The target is a putative nucleotidyltransferase from Sulfurisoma sediminicola.

Target sequence: MQARPAAPMLPVTDQRSIASLLRPLLRQASAELILFGSGAGGDARLASDVDIAVRAAQPLPPDLLAAARQSLEDSNVPFNVDLLDYATLSDELKQAIDREGIAWPV

Starting nanobody, numbered sequentially along the chain: QVQLQESGGGLVQAGGSLRLSCKASGITVPPYAMTWYRQAPGKERELVALILSGGVTYTVDSVKGRFTISRDNVQNTVYLEMNNLKPEDTAVYYCNAEFLGDEDDYWGQGTQVTVSS

All structures and outcomes here reflect how a predictive model sees the interface, and none comes from an experiment.

## Design 1: D105->E

The baseline, meaning the best design so far, is initially the starting nanobody. Its D105, in CDR3, forms a salt bridge with target R27. What does D105->E, which lengthens the acid by one carbon, do?

Result: The change is computed to be unfavorable, and the model cannot place the nanobody reliably. Since the charge is preserved, the extra reach or flexibility may be a poor fit in this setting.

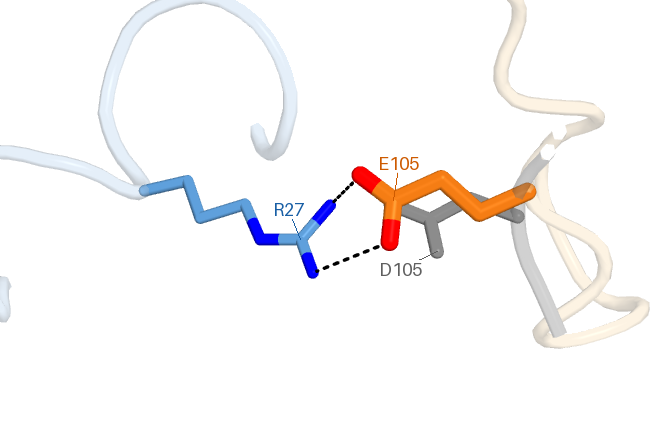
D105->E beside target R27, with the old side chain in gray, the new one in orange and target residues in blue. Each close-up shows one of several predicted models, with close polar atoms joined by dashes; a bond that most other predictions lack is treated as absent in the text.

## Design 2: Y58->I

In the nanobody's CDR2, Y58 rests against target L25, D63 and L64. How does Y58->I fare?

Result: By the model, this design is far less likely to bind, and its pose is uncertain. A short, branched side chain probably cannot cover the surface that the flat tyrosine ring spans.

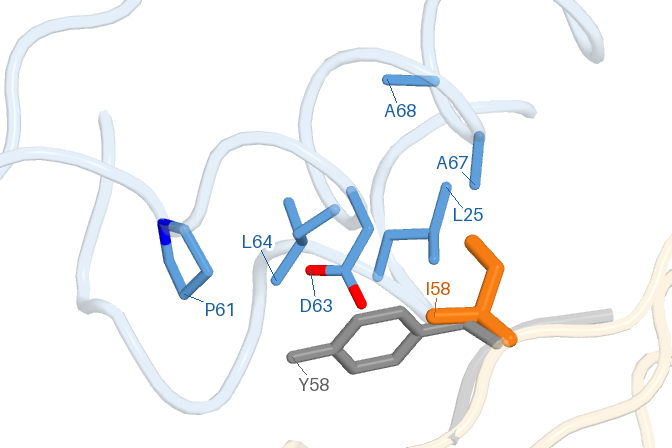
Y58->I overlaid on the baseline pose, near target L25, D63 and L64.

## Design 3: D105->Q

D105->Q puts a neutral amide in place of the binder acid that pairs with target R27. What follows?

Result: The change is computed to be strongly unfavorable, with no dependable pose. Glutamine can hydrogen-bond to arginine but cannot offset its charge, which may explain why it does worse than the similarly sized glutamate.

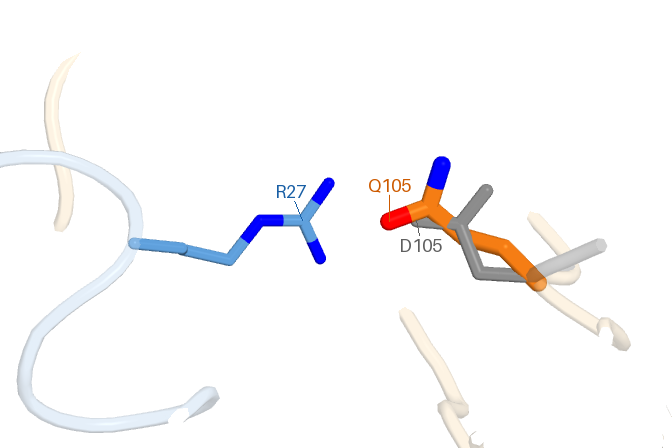
D105->Q overlaid on the baseline pose, beside target R27.

## Design 4: A33->V

A33, in the binder's CDR1, touches P24 on a target helix. What is the effect of the two extra methyl groups in A33->V?

Result: Binding becomes much less likely, by the model, which settles on no clear arrangement. Alanine may already fill the space against the proline ring, leaving no room for a branch.

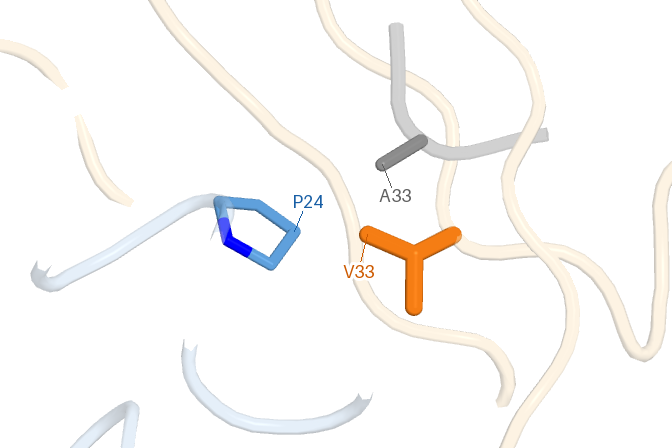
A33->V next to target P24.

## Design 5: V56->M

Binder V56, in CDR2, lies against A67 and Q70 on another target helix. How does the longer side chain of V56->M compare?

Result: Methionine is computed to be highly unfavorable, and the nanobody's placement becomes doubtful. A flexible, unbranched chain may sit less well on this helix face than compact valine does.

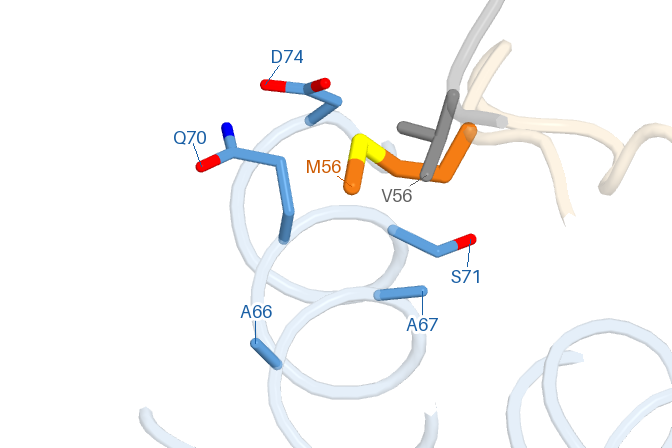
V56->M near target A67, Q70 and S71.

## Design 6: L100->I

L100, in the binder's CDR3, contacts target S20. L100->I keeps the size but moves the branch closer to the backbone. Does that matter?

Result: The change is computed to be favorable, and this design becomes the baseline. I100 keeps the contact with S20 and also reaches target L21. The new shape probably lets it bury more nonpolar surface against the helix.

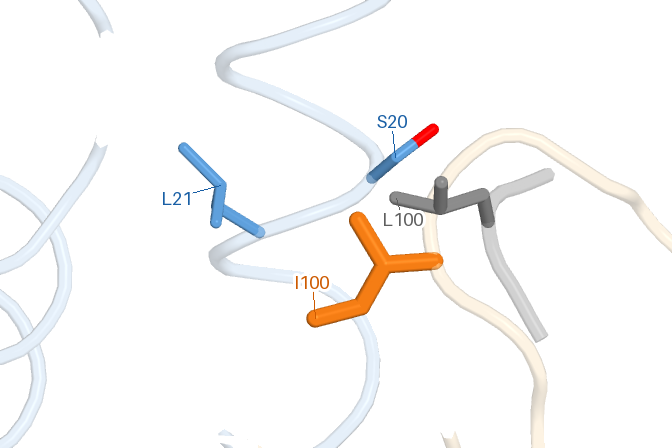
L100->I beside target S20 and L21.

## Design 7: V56->I

V56->I adds one carbon to the binder valine that meets target A67 and Q70, while keeping its branch. What happens?

Result: By the model, the design is about as likely to bind as the baseline, so V56 stays. I56 touches target S71 as well as A67 and Q70, without a clear benefit. Taken with methionine, this suggests that branching near the backbone matters more here than added reach.

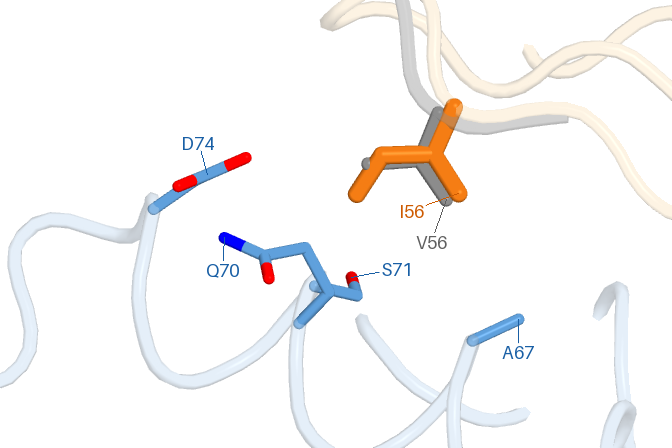
V56->I near target A67, Q70 and S71.

## Design 8: D105->A

D105->A trims the binder's salt-bridge partner for target R27 to a methyl group. How does the design respond?

Result: It is far less likely to bind, by the model, and has no well-defined pose. Both a small and a larger neutral residue have now fared badly, pointing to a need for negative charge at this position.

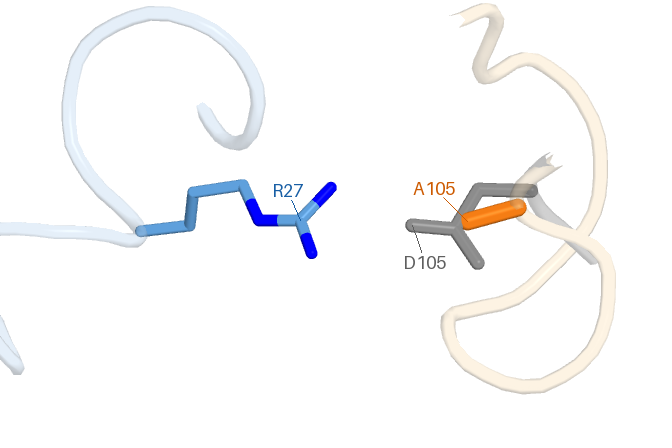
D105->A overlaid on the baseline pose, beside target R27.

## Design 9: Y58->F

Binder Y58 covers target L25, D63 and L64. Y58->F keeps its ring and removes its hydroxyl. What is the outcome?

Result: The change is computed to be very unfavorable, leaving the pose in doubt. A ring alone seems insufficient. The hydroxyl may suit the polar surroundings of D63, although no hydrogen bond from it is identified to confirm this.

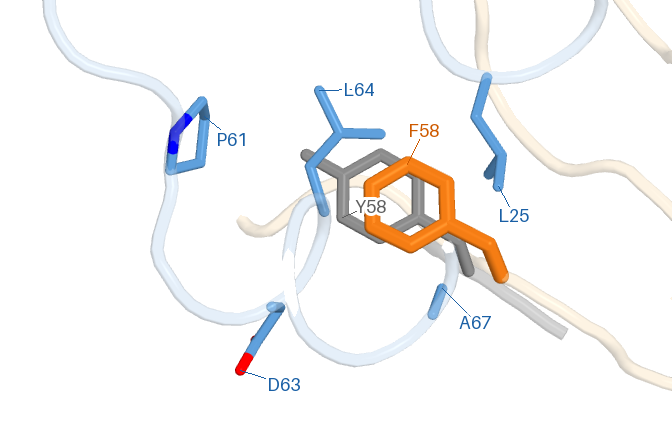
Y58->F near target L25, D63 and L64.

## Design 10: E98->T

E98, in the binder's CDR3, lies along target R23 and forms salt bridges with both R23 and R27. What does the short, neutral side chain of E98->T do?

Result: The model finds binding much less likely and offers no trustworthy pose. Threonine has neither the reach nor the charge of glutamate, so the arginines presumably lose a partner.

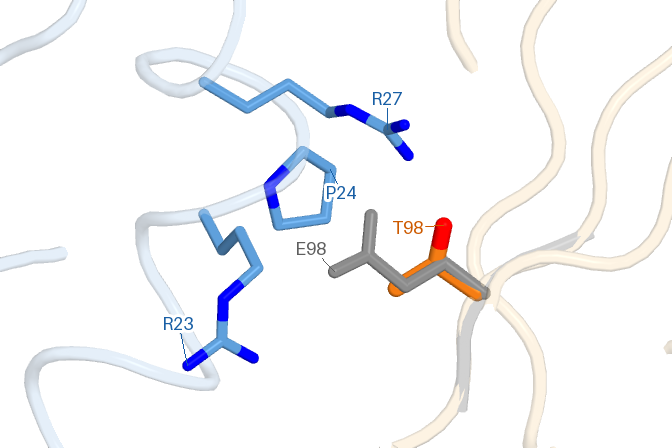
E98->T overlaid on the baseline pose, near target R23, P24 and R27.

## Design 11: L52->A

The binder's CDR2 meets target P24 through L52. How does L52->A, a smaller nonpolar residue, fare?

Result: Alanine is computed to be strongly unfavorable, and the complex is no longer placed with confidence. Removing three carbons probably opens a gap in the hydrophobic cover around the proline.

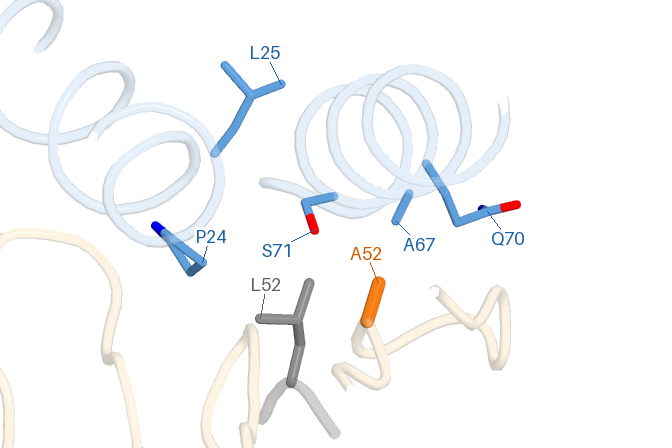
L52->A near target P24, L25 and A67.

## Design 12: L50->H

Binder L50, also in CDR2, nestles against target P24 and L25. What happens when L50->H puts an imidazole ring there?

Result: This design is far less likely to bind, by the model, with no settled pose. Proline and leucine side chains offer no hydrogen bonds, so burying histidine's polar nitrogens against them is probably costly.

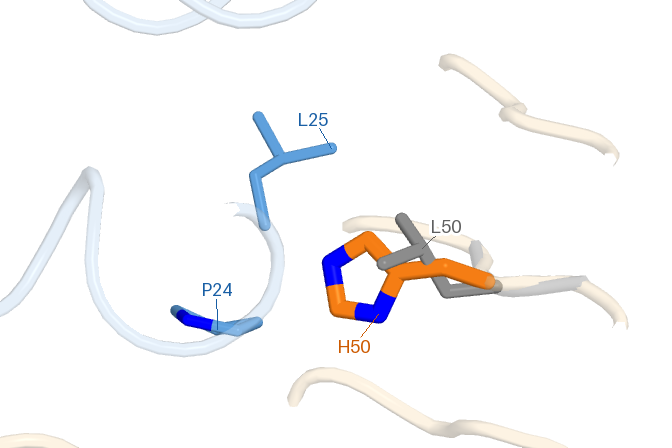
L50->H overlaid on the baseline pose, beside target P24 and L25.

## Design 13: N96->E

N96, at the base of the binder's CDR3, only grazes target R27. N96->E adds length and a negative charge. What is the effect?

Result: Binding is more likely, by the model, and the design becomes the baseline. E96 forms a salt bridge with R27, joining binder E98 and D105 around that arginine, which is the likeliest source of the gain.

The interface also shifts. Binder Y32 now lies against target L21 and P24 and hydrogen-bonds to the L21 backbone. Binder R45 loses a backbone hydrogen bond with target Q28, while L50 loses contact with target P24 and Y58 with target L25.

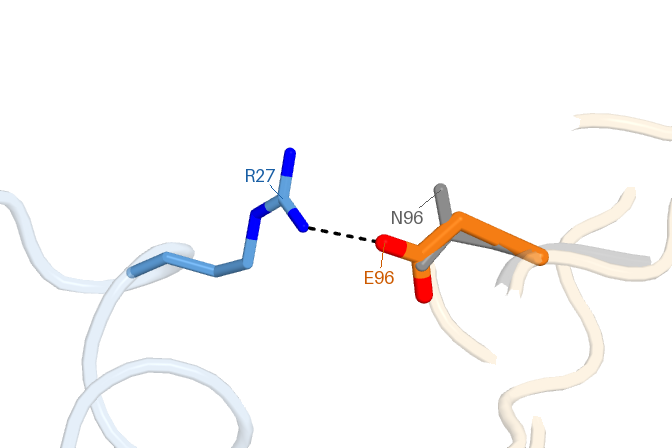
N96->E beside target R27.

## Design 14: E98->G

In this baseline, binder E98 touches target P24 and pairs with R27. E98->G removes the side chain altogether. What follows?

Result: The change is computed to be highly unfavorable, and no reliable pose emerges. As with threonine, lost charge and packing are the probable causes, and glycine may also loosen the loop. The neighboring E96 does not appear to compensate.

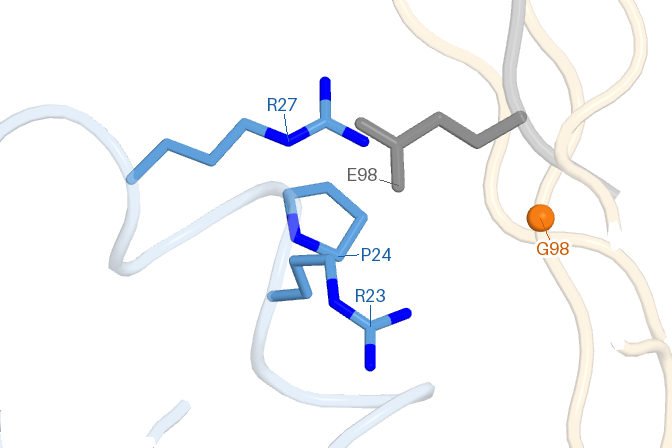
E98->G near target R23, P24 and R27.

## Design 15: Y58->L

Binder Y58 now contacts target D63 and L64. How does Y58->L, an aliphatic replacement, compare?

Result: By the model, leucine makes binding far less likely and the pose unclear. Like isoleucine, it lacks both ring and hydroxyl, so hydrophobicity alone does not seem to satisfy this site.

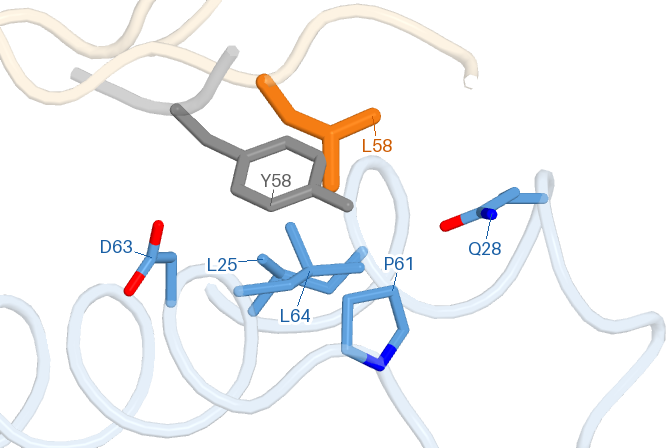
Y58->L near target L25, D63 and L64.

## Design 16: Y58->F

Y58->F is now made in the baseline carrying I100 and E96, where the tyrosine meets target D63 and L64. What does it do in this setting?

Result: It is again computed to be very unfavorable, with an uncertain pose. The same outcome in two backgrounds strengthens the case that the hydroxyl matters, though the contacts do not show how.

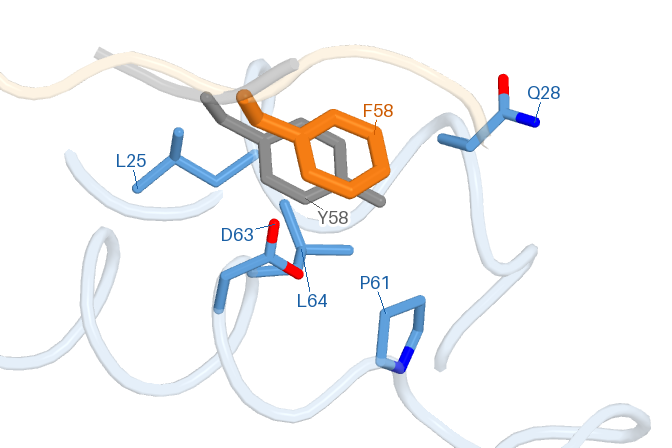
Y58->F near target Q28, D63 and L64.

## Design 17: G101->L

G101, in the binder's CDR3, began with a backbone hydrogen bond to target S20 but has no consistent contact in the current baseline. What comes of G101->L?

Result: Leucine is computed to be favorable and is carried into the baseline. L101 leans on target R16, and the backbone hydrogen bond with S20 returns. Binder L50 regains target P24, and Y58 regains target L25. Leucine may steady the loop by restricting its backbone and covering the nonpolar stretch of the arginine side chain.

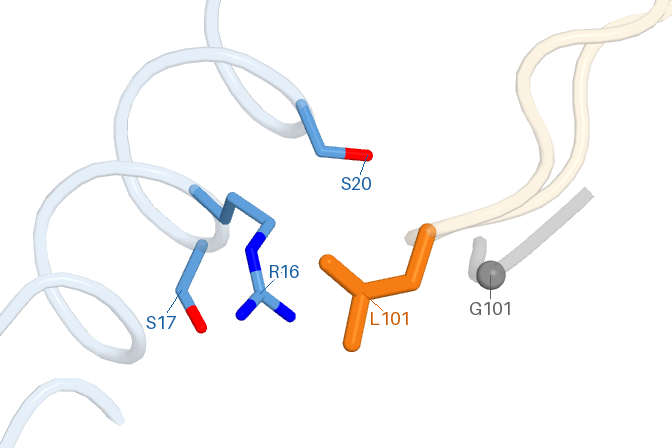
G101->L near target R16, S17 and S20.

## Design 18: D105->E

Binder D105 still pairs with target R27. How does D105->E fare alongside E96, I100 and L101?

Result: The change is computed to be roughly neutral, so D105 stays. E105 keeps the salt bridge and also lies against R27. Binder Y37 gains a hydrogen bond to R27, and binder R45 and L47 gain backbone hydrogen bonds with target Q28, yet these bring no clear advantage. The same change was unfavorable in the starting design, so its effect seems to depend on the surrounding interface.

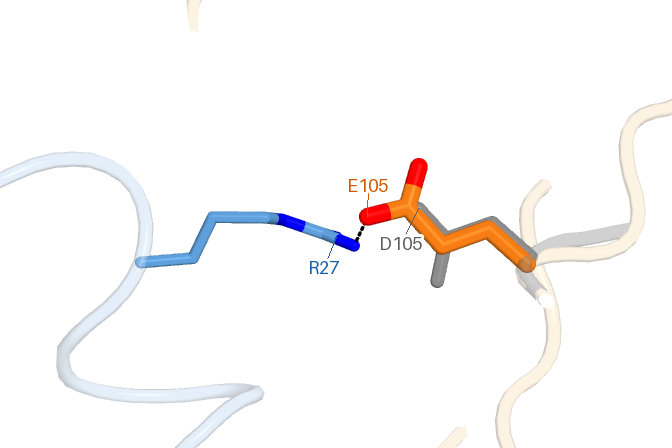
D105->E beside target R27.

## What this target wants

The best design combines L100->I, N96->E and G101->L. By the model, it is far more likely to bind than the starting nanobody, and its interface is confidently predicted.

Final sequence: QVQLQESGGGLVQAGGSLRLSCKASGITVPPYAMTWYRQAPGKERELVALILSGGVTYTVDSVKGRFTISRDNVQNTVYLEMNNLKPEDTAVYYCEAEFILDEDDYWGQGTQVTVSS

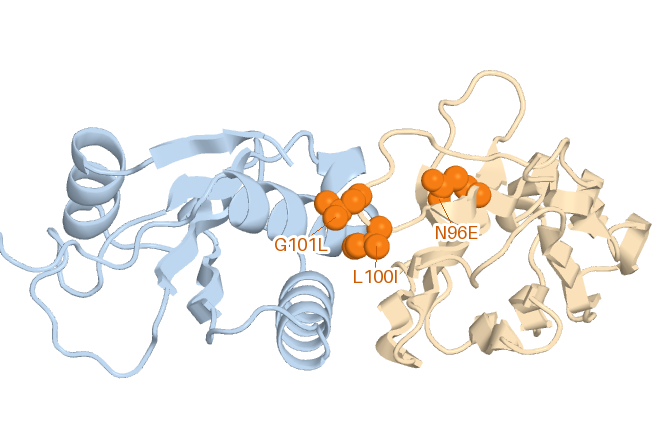
The final complex, with the target in pale blue, the binder in pale orange and the changed side chains as orange spheres.

The predictions favor a cluster of acids around target R27: glutamate at binder positions 96 and 98, and aspartate at 105, where glutamate is tolerated only in the final background. Further along that target helix, they favor nonpolar CDR3 side chains, with I100 against S20 and L21, and L101 against R16.

Around target P24 and L25, the model prefers closely fitted hydrophobic residues, namely a small A33 and leucines at 50 and 52. On the other helix, it favors tyrosine at binder position 58 against D63 and L64, and valine or isoleucine at 56 against A67 and Q70.

The predictions argue against neutralizing binder positions 98 or 105, enlarging A33, shrinking L52, making position 50 polar, putting methionine at 56, or replacing Y58, even with phenylalanine.